Researcher: What surface does the binder cover on our target, a CoA-binding domain-containing protein from Chloroflexota? These are the starting sequences, the binder being a 65-residue minibinder.

Target: MSKIKELVETPHTFAVVGVSQDKSKYGYELFEVLTKHGHTVMPVNPKYNNIEDCACYPSLAALPKVPDAVISAISPAAAEQLAETCADLHMPVLWMPPGTDSAEAIEVCKQKNLHAIYDICPVFVLKLPRERWTELP

Starting binder: MSLINILRLMNPKDPDGDLGKAMIKKSEEYVDELTDEDWELIGELSEEARKFFEELREKQKKKNQ

The predicted pose of the binder on its target:
């Protein structure tokens, strides 16, 4: 079974790194779409204490529990360090939407046996009709 | 029908930030590879996204001239 299909077809917990209070940013859109589809989101951004009524954490290390996946909403310049941090914290999955990954980050995931999903947009995955989920990579 | 072509596209609402720029750059790599079937599915998911990617494809055509 696809890891992507597994993560989206039943409620899961996601840490989203780079969630902003600015509703025009991708991080906010991802937070909103995941929540709307019944998932739990733990926003991570040192700039904020809350996103809407949801607690926002200053770092992945500060999370109250290990998420089912970490999703990046930060620039690819930070991708390698994010992958290193996820590996050090024993996160099960790092999901890097198109434009957030780098060759270096993907290599870290391989070397550290961190399951990487990359180059696949979670927002479009979640917007697909459920009958199309059998086609997910 | 391959979903991968549309799943690797990004239509950020704010294109001007570091992340938005990176996402647009990634989508620019892929818009020329979309098939008629891909365009149909994009329109089914979001007409707003389809319009965004059509504009992006037109910009790519000008850059490649």
């Amino acid at each position: 079974m696809s890891k992507i299909k597994e993560l989206v077809e039943t409620p899961h917990t996601f840490a989203v790194v780079g969630v902003s209070q600015d509703k025009s940013k991708y991080g906010y859109e991802l937070f909103e779409v995941l929540t709307k589809h019944g998932h739990t989101v733990m926003p991570v951004n040192p700039k904020y204490n809350n996103i809407e009524d949801c607690a926002c954490y200053p770092s992945l290390a500060a999370l109250p529990k290990v998420p089912d996946a970490v999703i990046s909403a930060i620039s690819p310049a930070a991708a390698e360090q994010l992958a290193e941090t996820c590996a050090d914290l024993h996160m099960p999955v790092l999901w890097m939407p198109p434009g957030t990954d780098s060759a270096e980050a993907i290599e870290v995931c391989k070397q550290k046996n961190l399951h990487a999903i990359y180059d696949i947009c979670p927002v479009f995955v979640l917007k697909l009709p459920r009958e199309r989920w059998t086609e997910l990579p | 029908m391959s979903l991968i072509n549309i799943l690797r596209l990004m239509n950020p609402k704010d294109p001007d930030g570091d992340l938005g720029k990176a996402m647009i750059k990634k989508s620019e790599e892929y818009v020329d590879e979309l098939t008629d079937e891909d365009w149909e599915l994009i329109g089914e998911l979001s007409e707003e996204a389809r319009k965004f990617f059509e504009e992006l494809r037109e910009k790519q055509k000008k850059k490649n001239q």

Modeller: It covers a hydrophobic stretch of the target from I120 to L128, with D119 at its edge, and neighbouring patches around S24–Y26, A73–P76 and P97–G99. Most contacts come from the binder's N-terminal loop and first helix. All structures and binding effects here are computed, not measured.

Researcher: Take L19->G with A22->Y. In the binder's first helix, L19 rests against target A73 and I74, and A22 against P76 and G99.

Modeller: That variant is predicted to bind far worse and has no reliable pose. Glycine removes a hydrophobic side chain and tends to loosen helices, while tyrosine may crowd alanine's space. Either could be responsible.

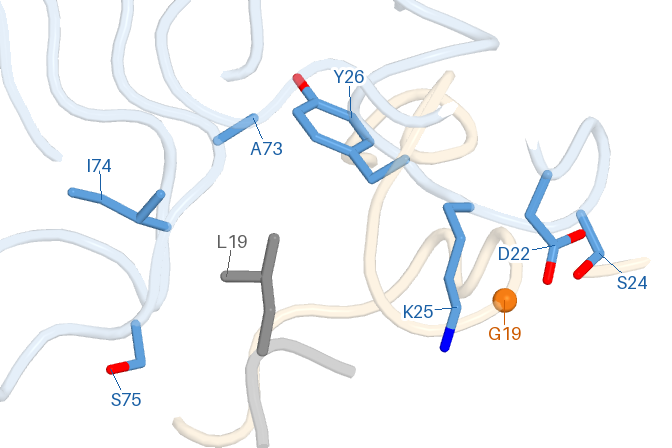
L19->G laid onto the starting pose near target Y26, A73 and I74, with the old side chain gray, the new residue orange and target residues blue. Each close-up shows one of several predicted models, with close polar atoms joined by dashes; the discussion ignores those that don't recur across predictions.

Researcher: What about M10->A and N11->P in the binder's loop? M10 contacts target Y26, P97, P98 and C121, while N11 only grazes F124.

Modeller: It is a large predicted gain, and this becomes the current lead. A10 makes little contact, but P11 settles against target Y26, E29, V123 and F124. Binder K13 also reaches Y26 and E29, although binder Y30 loses its hydrogen bond to target D119. Proline may stiffen the loop while alanine makes room, but their contributions cannot be separated.

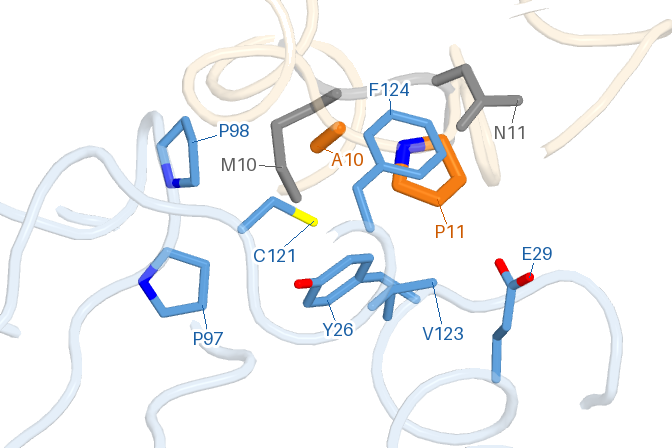
M10->A and N11->P beside target Y26, E29, P98, C121 and F124.

Researcher: And L7->A with L19->E? Binder L7 lies against target I120, F124 and V125, with a backbone hydrogen bond to C121. L19 still meets A73 and I74.

Modeller: The variant comes out far behind in the prediction, with no dependable placement. It probably suffers from shrinking one hydrophobic anchor and putting a charge in place of another.

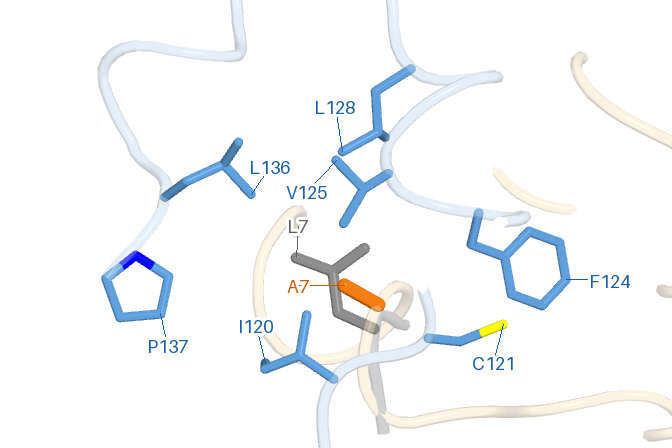
L7->A near target I120, C121, F124 and V125.

Researcher: Suppose L7->M, on that same patch, comes with A10->V, where alanine brushes target Y26, C121 and F124.

Modeller: It is predicted to bind worse. M7 keeps the backbone bond and extends to target L128 and L136, while V10 contacts P98 and C121. Those added contacts don't explain a loss, though methionine's flexibility or valine's branching might.

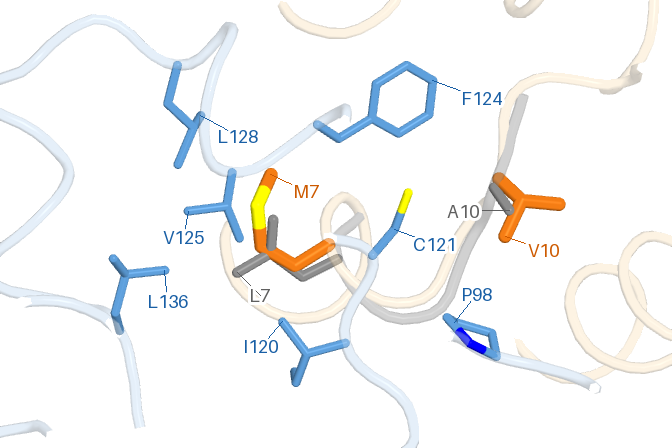
L7->M and A10->V among target P98, I120, C121, F124 and L128.

Researcher: How do M23->A and E58->K fare? Binder M23, in the first helix, touches target Y26 and P98. E58, in the third, has no lasting contact.

Modeller: They give a large predicted loss. A23 only skims target P98 and G99, and binder K13 loses its salt bridge to target E29. With K58 also making no steady contact, the missing methionine bulk is the likelier cause.

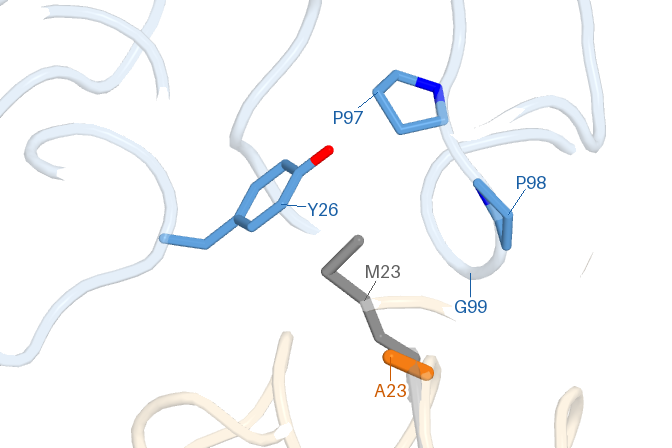
M23->A facing target Y26, P97, P98 and G99.

Researcher: Consider K13->V and K26->Y. Binder K13 runs along target S24, K25 and Y26 and pairs with E29. Binder K26 lies on P98 and G99 and pairs with D119.

Modeller: This comes out far behind in the prediction. V13 touches only target Y26, and the new tyrosine keeps the P98 and G99 contacts and hydrogen-bonds to D119. Both salt bridges are gone, which suggests these acidic sites prefer positive partners.

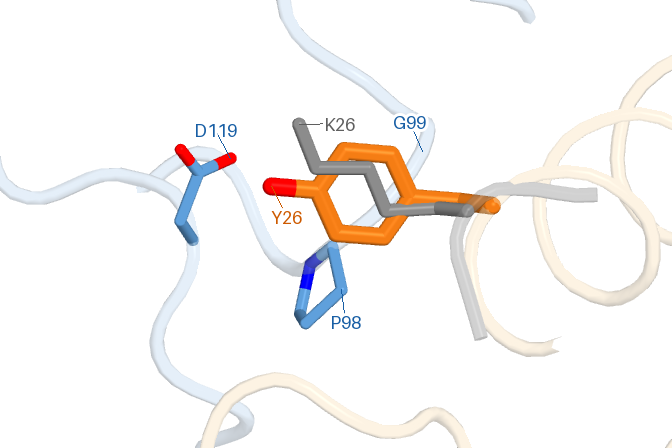
K26->Y beside target P98, G99 and D119.

Researcher: What happens with R8->I and L19->Y? Binder R8 leans on target D119, and L19 on A73 and I74.

Modeller: The variant is predicted to bind far worse, and no trustworthy pose emerges. Tyrosine may fit leucine's site poorly, or the lost positive charge near target D119 may matter.

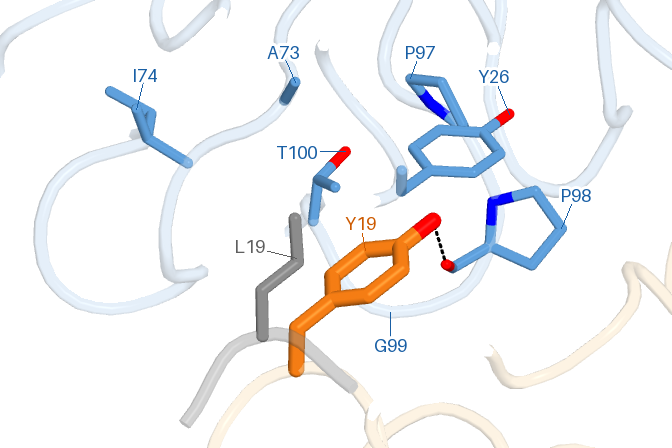
L19->Y near target Y26, A73, I74 and P98.

Researcher: Next are N5->P, at a binder loop position without steady contact, and K26->R, at the lysine paired with target D119.

Modeller: The pair comes out ahead in the prediction and becomes the current lead. R26 stays on target P98 and G99 and forms salt bridges with both D101 and D119, and binder Y30 regains its hydrogen bond to D119. Arginine's broad charged tip plausibly suits two aspartates. P5 makes no steady contact but could help by restraining the loop.

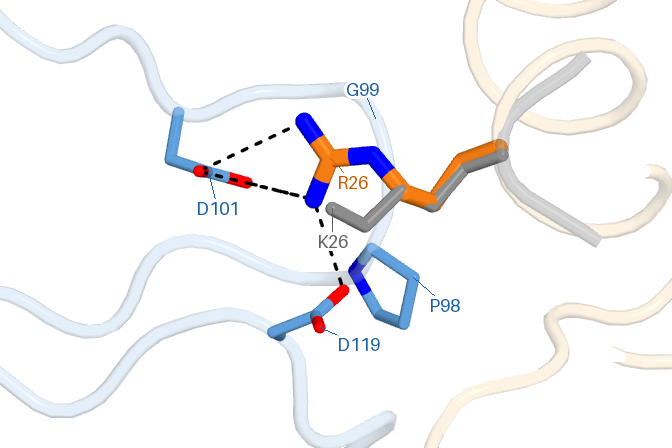
K26->R with target P98, G99, D101 and D119.

Researcher: What about K13->R, at the partner of target E29, with L45->M? L45, in the binder's second helix, covers target F124, K127 and L128.

Modeller: The prediction is about level, so the current lead stands. R13 keeps the E29 salt bridge but approaches the like-charged target K127, and M45 touches what leucine did. Both substitutions preserve the chemistry, which may be why little changes.

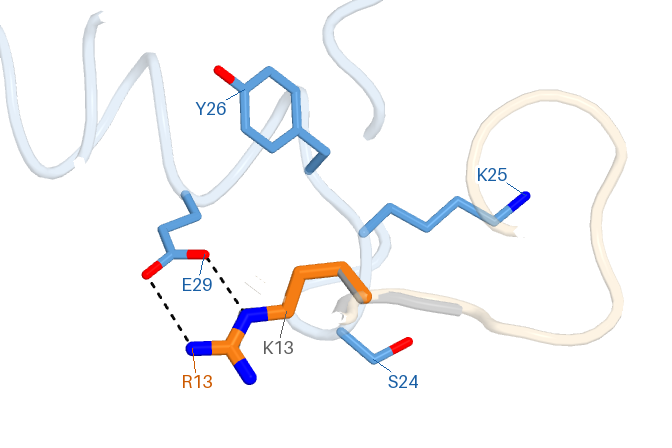
K13->R alongside target S24, K25, Y26 and E29.

Researcher: And R8->E with L9->I? In the current lead, binder R8 just brushes target P98 and D119, and L9 rests on F124.

Modeller: Predicted binding is essentially unchanged, and neither is kept. Both new side chains touch the target lightly, while binder I6 and S46 pick up contact with target F124. Tolerating a charge reversal suggests position 8 matters little, which points toward L19->Y in the earlier pairing with R8->I.

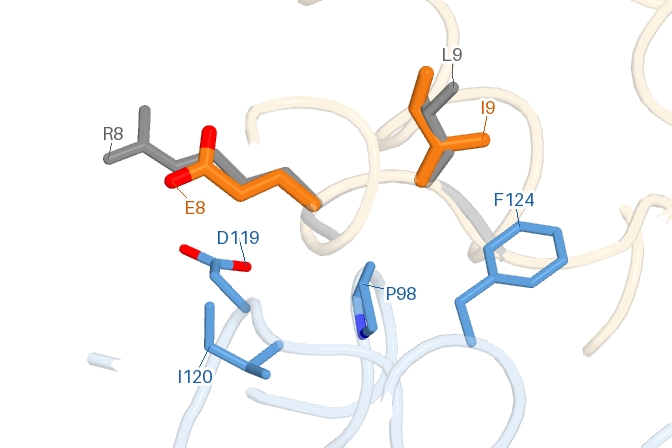
L9->I and R8->E near target P98, D119, I120 and F124.

Researcher: Now pair L19->Y with R26->Y. The binder's leucine sits on target A73 and I74, and its arginine bridges D101 and D119.

Modeller: The predicted loss is large. Y19 leaves A73 and I74 for target Y26 and T100, hydrogen-bonding to the P98 backbone. The tyrosine at binder position 26 hydrogen-bonds to D119 but cannot form salt bridges. The new bonds apparently don't repay the lost packing and charge.

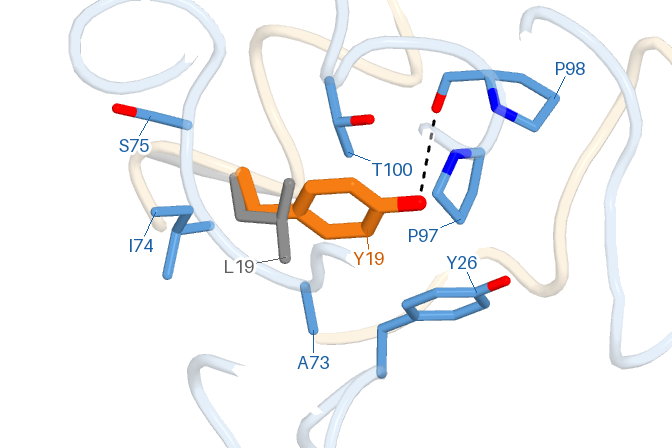
L19->Y among target Y26, A73, I74, P98 and T100.

Researcher: How about R26->V at that same arginine, with L45->Y, where the binder's leucine covers target F124, K127 and L128?

Modeller: It comes out behind in the prediction. V26 retains only target P98, and binder Y30 lets go of D119. Y45 gives up target L128 but keeps F124 and hydrogen-bonds to E29. Leaving the aspartates without their positive partner is a likely cost.

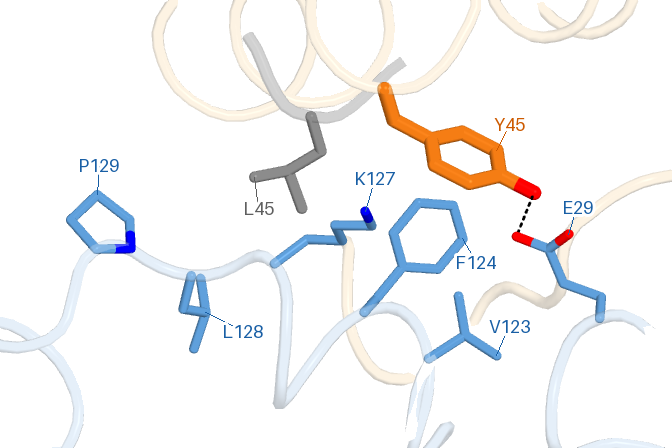
L45->Y near target E29, F124, K127 and L128.

Researcher: Take I4->F and Y30->M. Binder I4, in the loop, touches target L128 and E135. Y30, in the first helix, hydrogen-bonds to D119.

Modeller: That is predicted to bind worse. F4 keeps target L128 and trades E135 for R132, while M30 has no stable contact. Losing the tyrosine hydroxyl may contribute, although the phenylalanine could too.

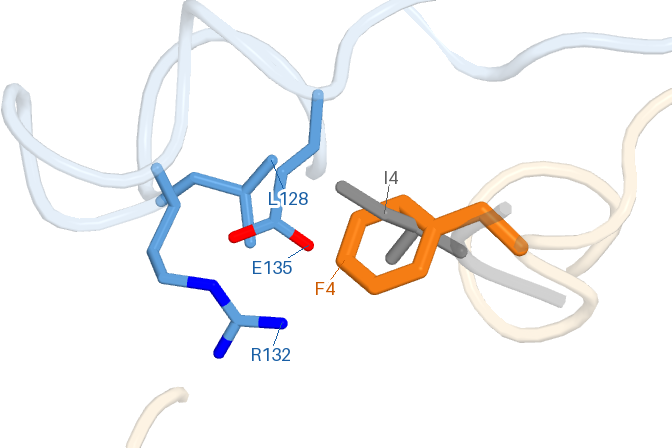
I4->F beside target L128, R132 and E135.

Researcher: What of R26->K with L45->E? One sits at the target's two aspartates, the other on F124, K127 and L128.

Modeller: The variant falls far behind in the prediction. K26 pairs with target D119 alone, and E45 forms a salt bridge with K127 but abandons F124 and L128. An earlier lead carried K26, so the size of the loss suggests that a charge is a poor replacement for hydrophobic cover at 45.

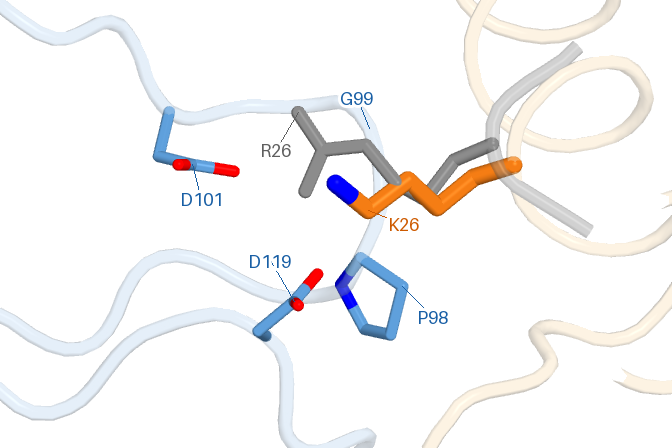
R26->K with target P98, G99, D101 and D119.

Researcher: Then K13->Y and Y30->F, at the binder's salt bridge to target E29 and its hydrogen bond to D119?

Modeller: Together they are predicted to bind far worse. Y13 touches the same target residues without the salt bridge, and F30, lacking a hydroxyl, loses steady contact. Binder P11 also slips off target Y26, E29 and V123. The polar links may help hold the binder in register.

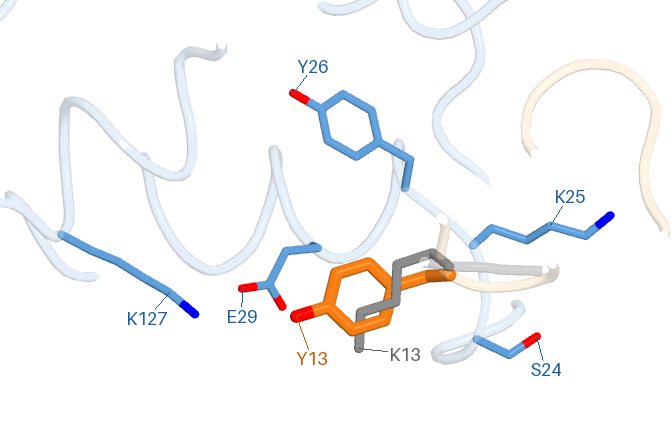
K13->Y along target S24, K25, Y26 and E29.

Researcher: What if L7->M joins L45->M? Both binder leucines touch target F124 and L128, and L7 also meets I120 and V125.

Modeller: There is a predicted loss. Both methionines keep the leucines' contacts, so those offer no explanation. M45 appeared in a level variant, whereas both variants with M7 fall behind, hinting that leucine's shape suits position 7 better.

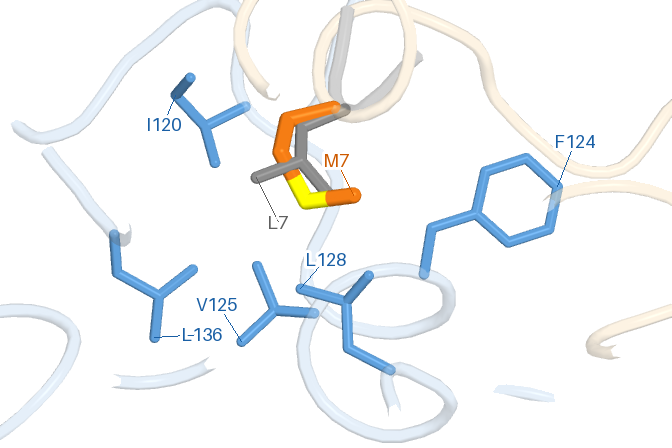
L7->M against target I120, F124, V125 and L128.

Researcher: And A10->I with K13->Q? Binder A10 lightly touches target Y26, C121 and F124, and K13 spans S24 to Y26 and pairs with E29.

Modeller: This variant comes out behind in the prediction. I10 contacts target P98 and C121, but Q13 keeps only Y26, and binder D14 no longer rests against target K25. The missing charge at 13 is a plausible cause, and added bulk at 10 may contribute.

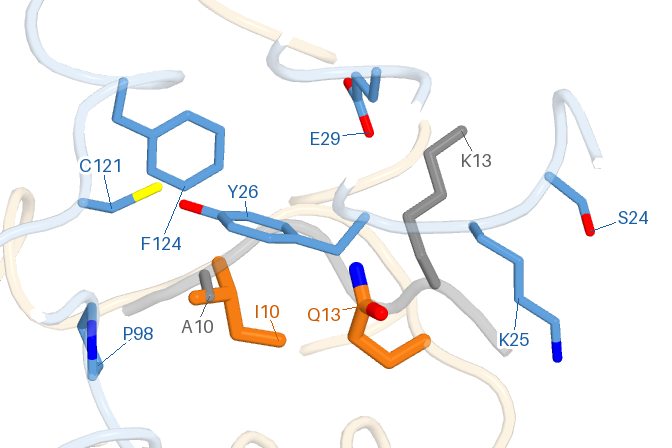
K13->Q and A10->I near target Y26, E29, P98 and C121.

Researcher: How about L3->N and L41->W? Binder L3 touches target E135, and L41, in the second helix, touches L128.

Modeller: There is no clear predicted change, so the current lead stays. N3 loses steady contact, and W41 spreads over target F124, K127, L128 and P129, while binder L45 loses L128. The larger ring may simply redistribute the packing.

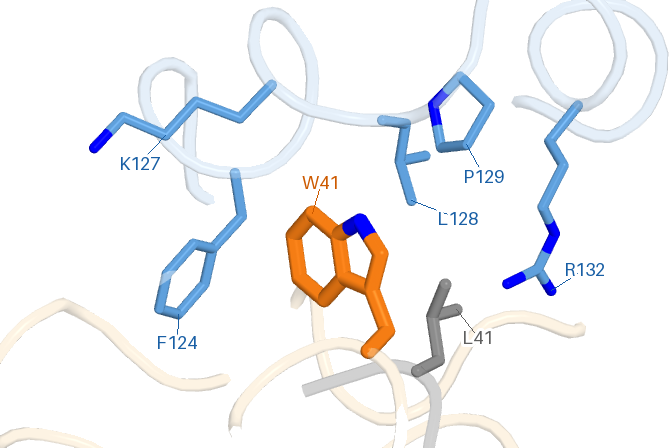
L41->W over target F124, K127, L128 and P129.

Researcher: What about A10->S, at that lightly touching binder alanine, with L19->F, at the leucine on target A73 and I74?

Modeller: It is predicted to bind worse. S10 touches what alanine did, and F19 keeps target A73 and I74 while adding Y26, S75 and T100. The contacts don't account for the loss, though the ring may fit awkwardly or serine may be too polar there.

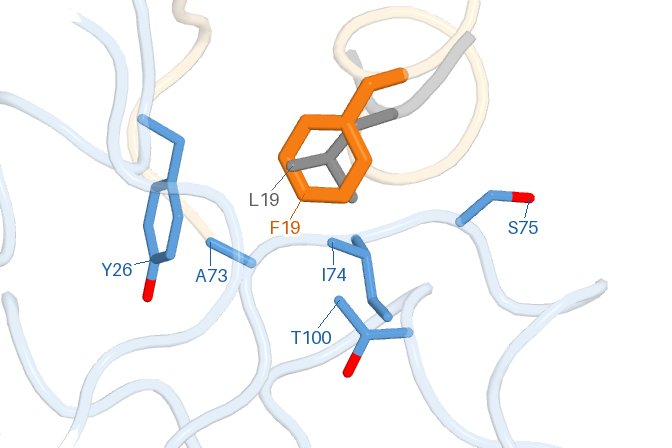
L19->F among target Y26, A73, I74, S75 and T100.

Researcher: Which design comes out best overall?

Modeller: The one carrying N5->P, M10->A, N11->P and K26->R. It is predicted to bind far better than the starting binder, with a confidently modelled interface.

Final binder: MSLIPILRLAPPKDPDGDLGKAMIKRSEEYVDELTDEDWELIGELSEEARKFFEELREKQKKKNQ

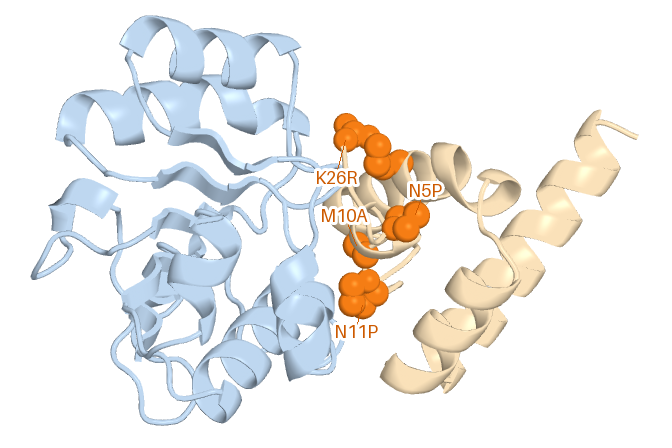
The final complex, with the target pale blue, the binder pale orange and side chains that differ from the start as orange spheres.

Researcher: So what does this target want from a binder?

Modeller: Substitutions come in pairs, so each position's role is an inference. The predictions favor hydrophobic cover around target F124 and L128, from leucine at binder position 7 and leucine or methionine at 45. They favor alanine at 10 beside proline at 11, leucine at 19 on target A73 and I74, and methionine at 23 on target Y26 and P98.

Around that packing, they favor positive side chains facing the target's acids: lysine or arginine at 13 for E29, and arginine at 26 for D101 and D119, supported by tyrosine at 30. Binder positions 3, 8, 9 and 41 appear more forgiving. The predictions argue against shrinking or charging the hydrophobic anchors, neutralizing 13 or 26, and placing aromatic rings at 19, even where the new side chain touches more of the target.